# Fitting a nanobody to a ribosomal subunit interface protein

The surface this nanobody covers consists of two helical stretches and their neighboring loops, where nonpolar side chains lie among charged ones. It belongs to the ribosomal subunit interface protein of the pseudomallei group.

Target sequence: MKLPLEISIQGMPRSAALEEAIARHAAKLERYCAEIIRCRVSVILDDKHKHQGKPFDVHVDVTIPGREIVSNRESDEDVYVALRDAFGNAERMLDDAASKRRDQTRRSA

Starting nanobody: QVQLVESGGGLVQAGGSLRLSCAASGFTAPIIDMNWFRRAPGKEREFVAAIISADDDTFYTDSVQGRFTISRDHAKNTVSLQMNSLRPEDTAVYYCAANTYKRAKWDTYWGQGTRVTVSA

Predicted starting complex, target first:
Amino acid sequence: MKLPLEISIQGMPRSAALEEAIARHAAKLERYCAEIIRCRVSVILDDKHKHQGKPFDVHVDVTIPGREIVSNRESDEDVYVALRDAFGNAERMLDDAASKRRDQTRRSA
Amino acid sequence: QVQLVESGGGLVQAGGSLRLSCAASGFTAPIIDMNWFRRAPGKEREFVAAIISADDDTFYTDSVQGRFTISRDHAKNTVSLQMNSLRPEDTAVYYCAANTYKRAKWDTYWGQGTRVTVSA
Repeated sequence: MKLPLEISIQGMPRSAALEEAIARHAAKLERYCAEIIRCRVSVILDDKHKHQGKPFDVHVDVTIPGREIVSNRESDEDVYVALRDAFGNAERMLDDAASKRRDQTRRSA
Repeated sequence: QVQLVESGGGLVQAGGSLRLSCAASGFTAPIIDMNWFRRAPGKEREFVAAIISADDDTFYTDSVQGRFTISRDHAKNTVSLQMNSLRPEDTAVYYCAANTYKRAKWDTYWGQGTRVTVSA
């Protein structure tokens, strides 16, 4: 990544374990795109909306040339579930974006 | 009452091994993760290792990667830290910590620590 990983944790104390898990997941994103400019990860514990949403909310925002990938997931009891799911979705979106660029390049050639 | 009690600290020569243990009792909320931290003399407490309850996935700070192994016994609510190839810079008080979440409440619990001294 060109810029340092940005981590924001709100509504709960900062946890070194959570920050290390985030860093490990973020590093794996580079397997899917070599040109990641920025990755921002937000973890929010918010119980005020729990009848519709789950209290843990993880947002992954990845900036690549010409596009921004936004992935968010929620979980009920375990923030690490939301974290894994948000990054898994971000990986799929990055992979899909790379495939679409290849397909467009081939049609133009 | 919720308690985390560390044991297994001591004096060991460089290159040696120690196994730390942390017994958890009195928890009524699910434990989300269990952790080892350490505080060296004159320094701030730093993360060492964590194990995630949901899948037993593990994380380590770079300086201990490959030398330390965290493990957990879910039935007994214990977490262990196997420390191999010890170095003088591993000298610290080691703390067990647990995070829990239930019904809108995130709580962090700390043990009292166990001293590890690694002599040259």

All structures and outcomes here are computed rather than measured, so read every effect on binding as a prediction. Each mutant is built on and compared with the template, the best design so far. Residues are numbered sequentially along each chain, without an antibody scheme, and CDR1, CDR2 and CDR3 are the nanobody's binding loops.

## CDR3 on the loops, CDR1 and CDR2 on the helices

Is the mutant with Trp106 to Tyr, in CDR3, predicted to outperform the starting template? No, it does far worse. The tryptophan rests against the target's Met12, Pro13, Phe56 and Val79, while the mutant cannot be placed reliably. Tyrosine's smaller ring probably covers too little of this nonpolar patch.

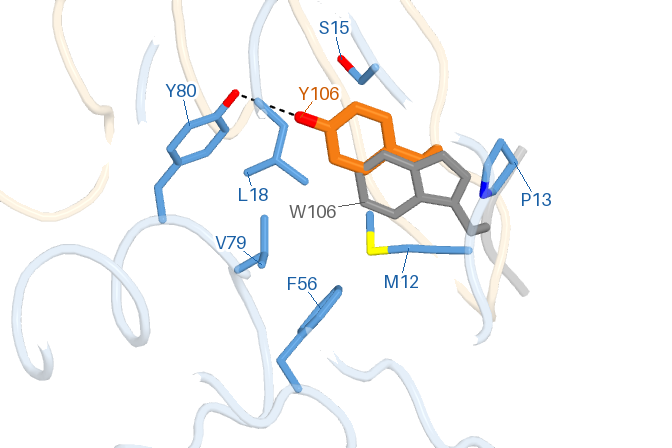
Trp106 to Tyr near the target's Met12, Pro13, Phe56 and Val79, with the old side chain gray, the new one orange and target residues blue. The close-ups each come from a single predicted structure, whose polar contacts are dashed; the text counts only contacts that most of the models share.

How would Asp57 to Asn in CDR2, together with Ala104 to Asn in CDR3, change engagement with the target? The pair is predicted to weaken it. Asp57 forms a salt bridge with target Arg24, and Ala104 lies against target Asp47, with a backbone hydrogen bond. Lost charge or added bulk could be responsible, but the swaps come together and yield no dependable structure.

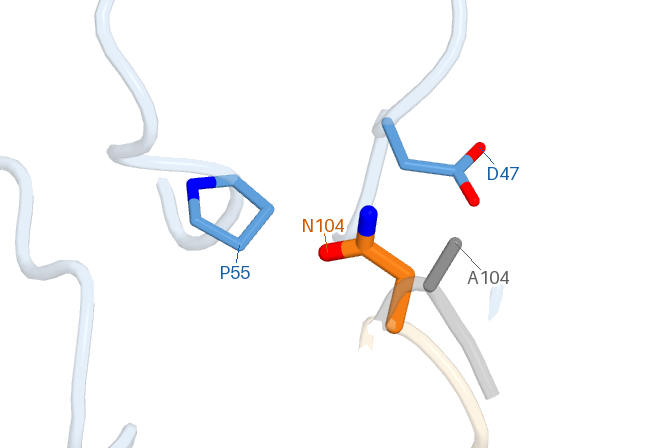
Ala104 to Asn beside the target's Asp47 and Pro55.

Is predicted binding preserved, improved or reduced after Tyr101 to Arg in CDR3? It is sharply reduced. The tyrosine contacts the target's Leu45, Pro55, Phe56 and Glu77 and hydrogen-bonds to its Asp47. The mutant's placement is uncertain, but a long, positive side chain may fit poorly here despite the acidic neighbors.

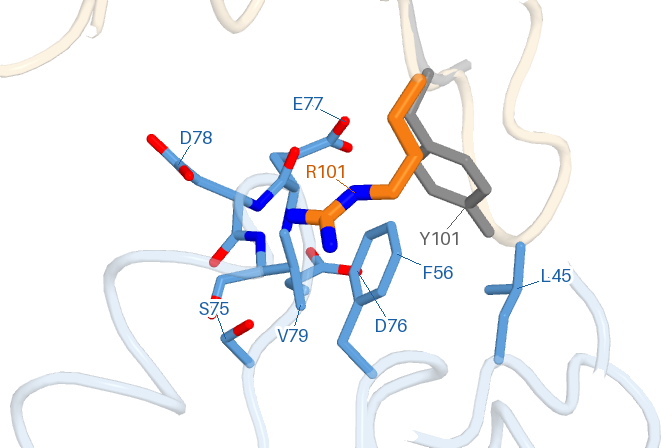
Tyr101 to Arg, overlaid on the template's pose, near the target's Leu45, Phe56 and Glu77.

Should we expect Phe59 to Arg in CDR2 to beat the template? No, it underperforms in the prediction. The ring lies along the target helix at Glu20, Ala21 and Arg24. Arginine gives no trustworthy arrangement, perhaps because it replaces a flat nonpolar face with a flexible, charged chain.

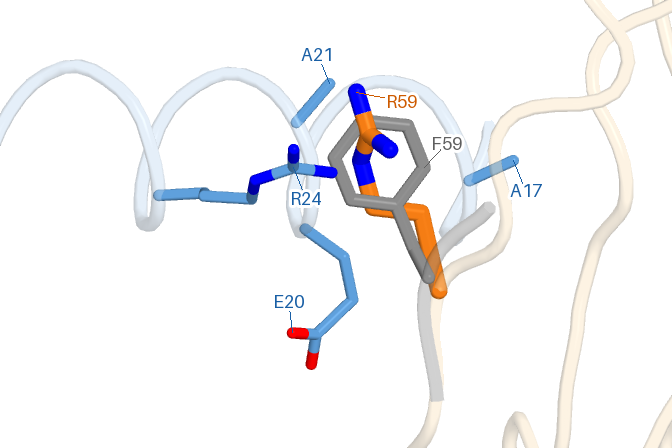
Phe59 to Arg beside the target's Glu20, Ala21 and Arg24.

What does Asp33 to Phe in CDR1 do to engagement? Modelled engagement becomes much weaker. The aspartate touches target Tyr80 and hydrogen-bonds to it. Phenylalanine cannot make that bond and may crowd the site, although the mutant's structure is too uncertain to tell.

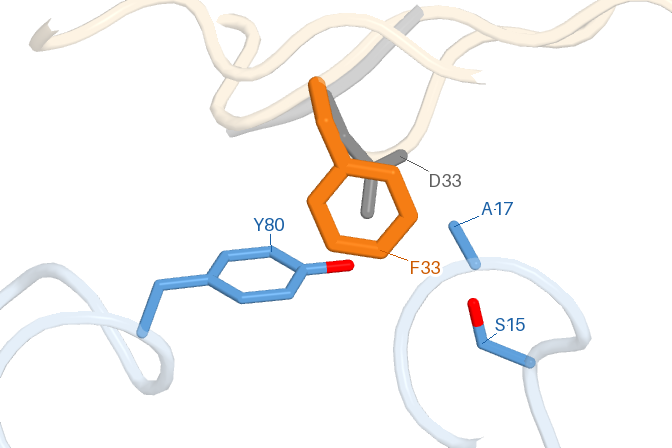
Asp33 to Phe, overlaid on the template's pose, near the target's Ser15, Ala17 and Tyr80.

Does Tyr101 to Ile in CDR3 preserve, improve or reduce binding? Predicted binding improves, and this mutant becomes the template. Of the tyrosine's target partners, isoleucine keeps only Phe56, giving up the hydrogen bond to Asp47. Binder Trp106 gains target Ser15 but loses Phe56 and Val79, and the binder's framework Phe47 loses target Ala17. These contacts do not explain the gain, though a more compact side chain may be easier to accommodate.

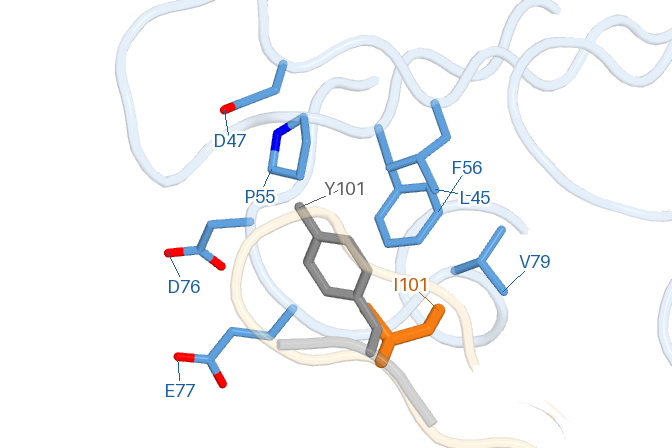
Tyr101 to Ile among the target's Leu45, Asp47, Pro55 and Phe56.

Does Phe59 to Gln in CDR2 outperform this new template? No, its predicted binding is far worse, with no clear placement on the target. Glutamine is uncharged, which suggests that losing the ring over the target's Glu20, Ala21 and Arg24 is costly even without charge repulsion.

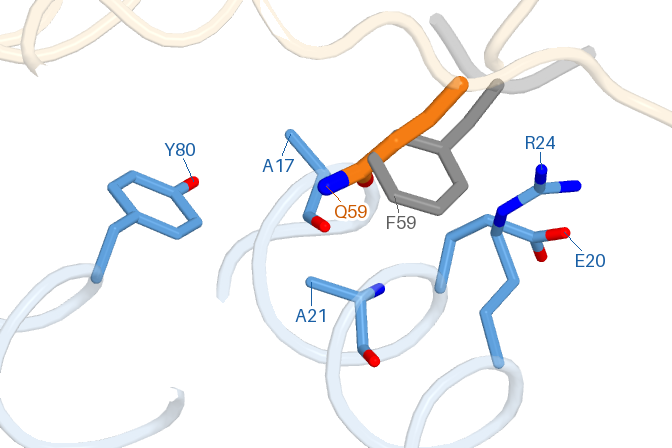
Phe59 to Gln near the target's Glu20, Ala21 and Arg24.

## Around the target's Asp78 and Tyr80

How would Ile32 to Leu in CDR1 change engagement? It is predicted to strengthen it greatly, and the swap joins the template. Leucine keeps isoleucine's contacts with the target's Asp78 and Tyr80 and also reaches its Phe56, which binder Trp106 now touches again. The two side chains are the same size, so the benefit likely comes from shape: leucine branches farther from the backbone.

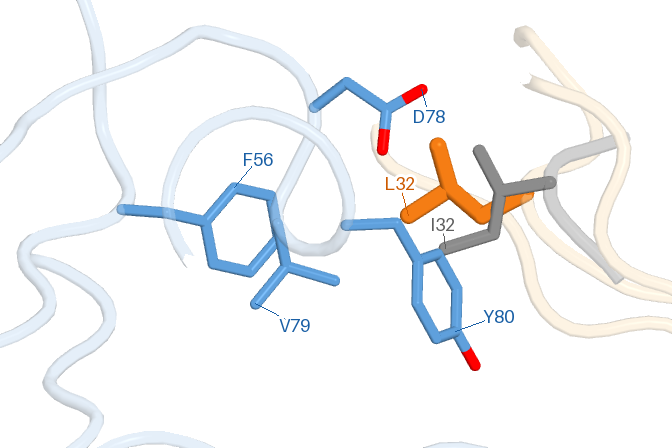
Ile32 to Leu beside the target's Phe56, Asp78 and Tyr80.

Is binding preserved, improved or reduced with Pro30 to Lys in CDR1 plus Ala54 to Val in CDR2? The prediction improves, and both swaps are carried forward. Proline has no consistent target partner, whereas lysine lies against target Asp78 and forms a salt bridge. Alanine only grazes the target's Asp78 and Val81, and valine grazes these and Tyr80. The salt bridge is a plausible cause, but neither swap is tested alone.

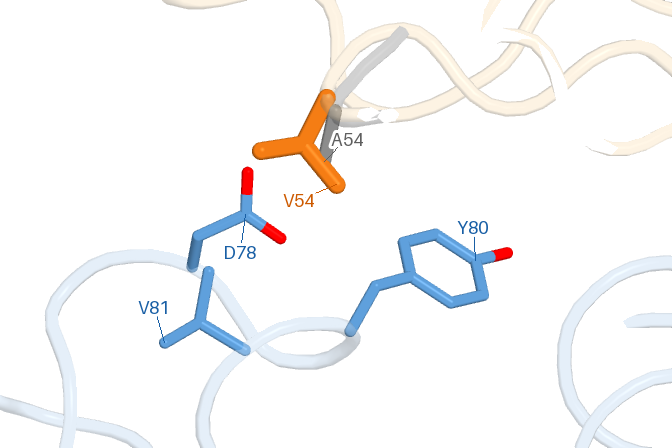
Ala54 to Val near the target's Asp78, Tyr80 and Val81.

Would Ile52 to Tyr in CDR2 outdo the template? No, it is predicted to bind less well. Tyrosine retains isoleucine's contact with target Tyr80, adds the target's Ala17 and Ala21, and hydrogen-bonds to the Ala17 backbone. Binder Phe47, Ser53 and Val54 gain contacts too. However, binder Asp33 and Ala50 lose target Ala17, and binder Phe59 loses target Ala21. The larger ring may win its contacts at its neighbors' expense.

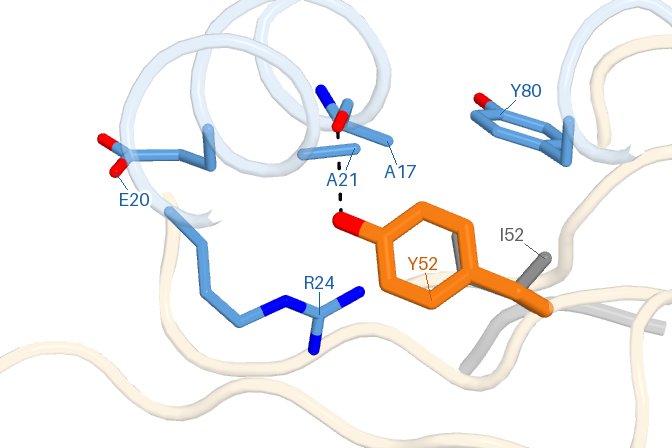
Ile52 to Tyr among the target's Ala17, Ala21 and Tyr80.

What happens to engagement with Val54 to Leu in CDR2? It stays about the same in the model, so valine remains. Leucine settles against the target's Tyr80 and Val81, which valine only brushes, but this extra contact seems to add little.

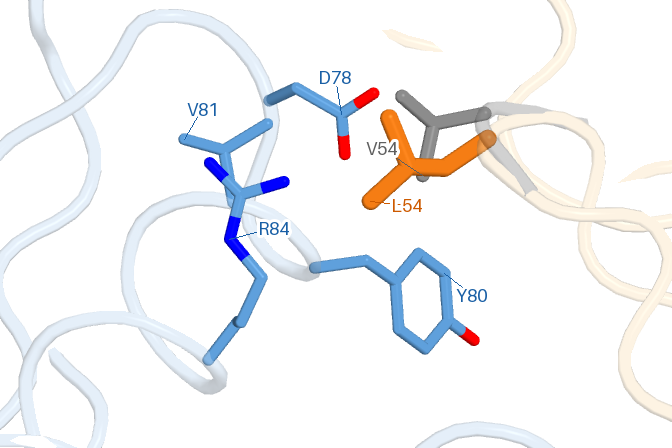
Val54 to Leu beside the target's Tyr80 and Val81.

## Beside the target's Arg24 and Phe56

Does Phe59 to Asn in CDR2 leave binding intact, raise it or lower it? It lowers predicted binding. Asparagine still touches target Glu20 and hydrogen-bonds to target Arg24, but it lacks the ring's packing against Ala21 and Arg24 on that helix. The polar bond apparently does not repay the loss.

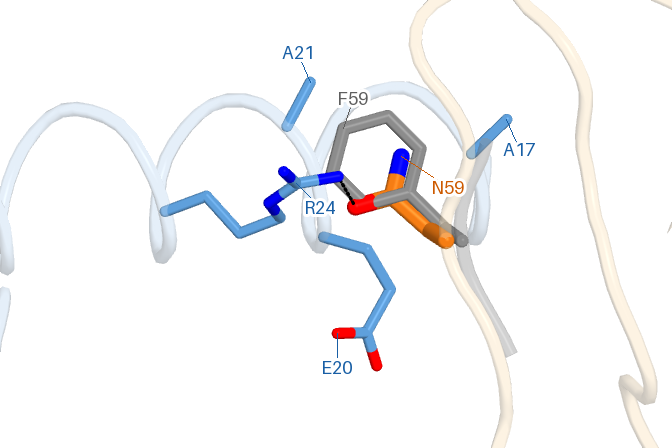
Phe59 to Asn beside the target's Glu20, Ala21 and Arg24.

Is Asp57 to Glu in CDR2 expected to outperform the template? No, predicted performance is on par, and aspartate stays. Glutamate keeps the salt bridge with target Arg24 and also leans against that residue. Either acid seems able to reach this flexible partner.

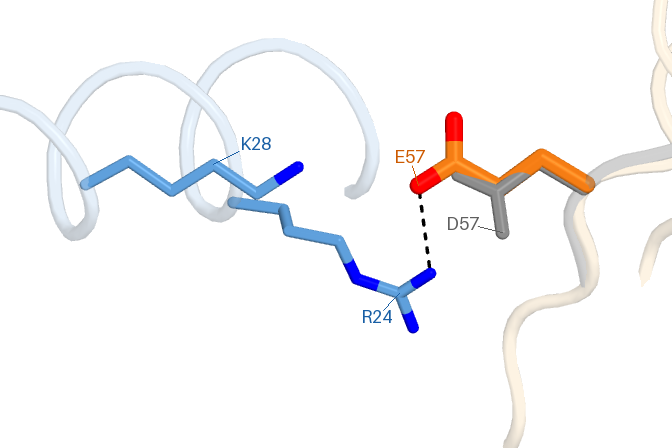
Asp57 to Glu near the target's Arg24 and Lys28.

How does Ala104 to Gly in CDR3 affect engagement? Computed engagement is essentially unchanged, and the template keeps alanine. Here alanine sits against the target's Asp47 and Pro55, while glycine only skims these and Leu45. The methyl group appears to contribute little.

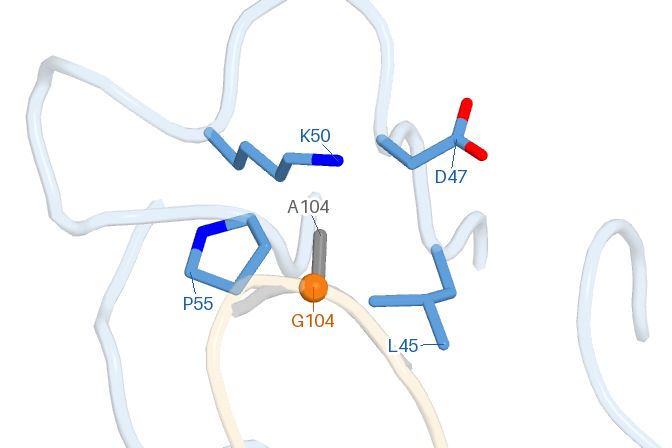
Ala104 to Gly near the target's Leu45, Asp47 and Pro55.

Is binding preserved, improved or reduced by Leu32 to Ser in CDR1 with Asn99 to Pro in CDR3? Predicted binding falls steeply, and no reliable complex emerges. Small, polar serine is unlikely to replace leucine against the target's Phe56, Asp78 and Tyr80. Asn99 makes only glancing contact with target Ser15, but proline could distort CDR3. Either swap, or both, may be responsible.

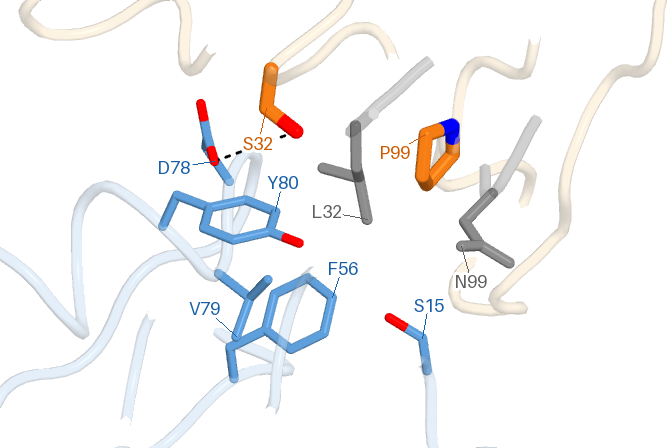
Leu32 to Ser and Asn99 to Pro with the target's Ser15, Phe56, Asp78 and Tyr80.

Does Phe59 to Lys in CDR2 surpass the template? No, its modelled binding is weaker. Lysine keeps contact with the target's Glu20 and Ala21 but brings a positive charge close to its Arg24, and binder Phe47 loses target Glu20. Repulsion probably adds to the cost of removing the ring.

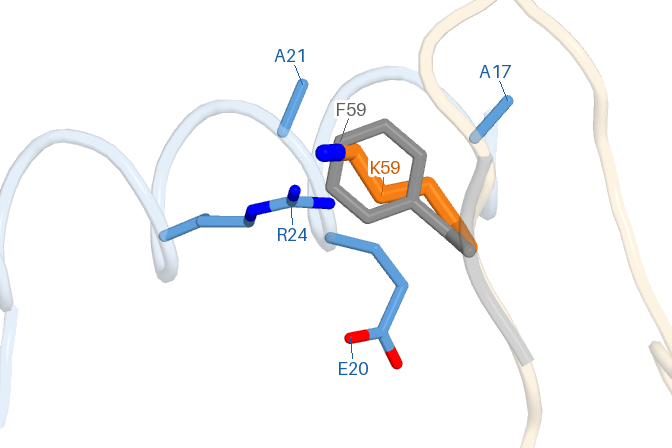
Phe59 to Lys beside the target's Glu20, Ala21 and Arg24.

How would Ile101 to Glu in CDR3 change engagement? The prediction is about level, so isoleucine stays. In this template it touches the target's Leu45 and Phe56, of which glutamate keeps Phe56. Binder Val54 gains target Asp78, while binder Leu32 loses target Tyr80. Moderate size may matter more here than nonpolar character.

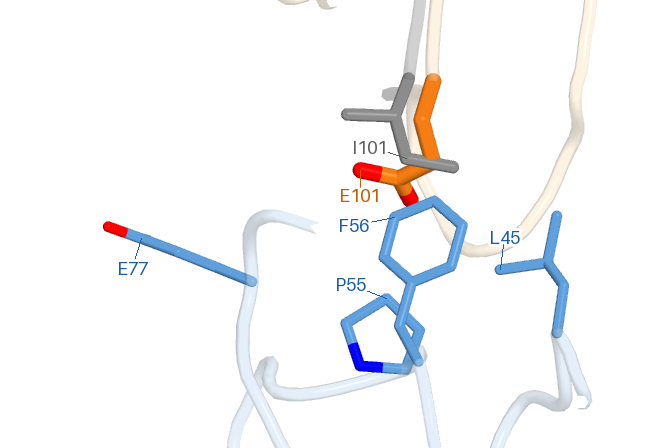
Ile101 to Glu among the target's Leu45, Pro55, Phe56 and Glu77.

## The whole interface

The best design of the series carries Pro30 to Lys, Ile32 to Leu, Ala54 to Val and Tyr101 to Ile. It is predicted to bind far better than the start, and its interface is modelled with confidence.

Final nanobody: QVQLVESGGGLVQAGGSLRLSCAASGFTAKILDMNWFRRAPGKEREFVAAIISVDDDTFYTDSVQGRFTISRDHAKNTVSLQMNSLRPEDTAVYYCAANTIKRAKWDTYWGQGTRVTVSA

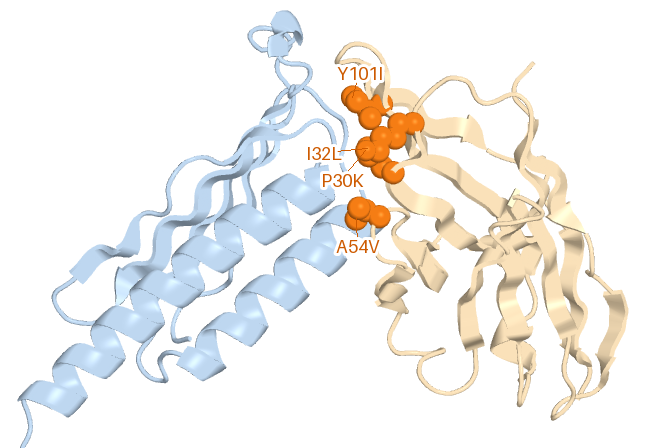
The final complex, with the target pale blue, the binder pale orange and side chains that differ from the start as orange spheres.

The predictions favor a binder with three hydrophobic anchors: Leu32 against the target's Phe56, Asp78 and Tyr80, Phe59 along its Glu20, Ala21 and Arg24, and Trp106 over its Met12, Pro13, Ser15 and Phe56. Around these, they favor Asp33 hydrogen-bonded to target Tyr80, a compact Ile52, and either acid at position 57 facing target Arg24. Lys30, paired with target Asp78, is favored in combination with Val54.

Other binder positions allow some choice: isoleucine or glutamate at 101, valine or leucine at 54, and alanine or glycine at 104. The predictions argue against polar or positive replacements at 59, a smaller ring at 106, bulky aromatics at 33 or 52, arginine at 101, and serine at 32 combined with proline at 99. On this surface, a side chain's shape and fit with its neighbors appear to matter more than how much of the target it touches.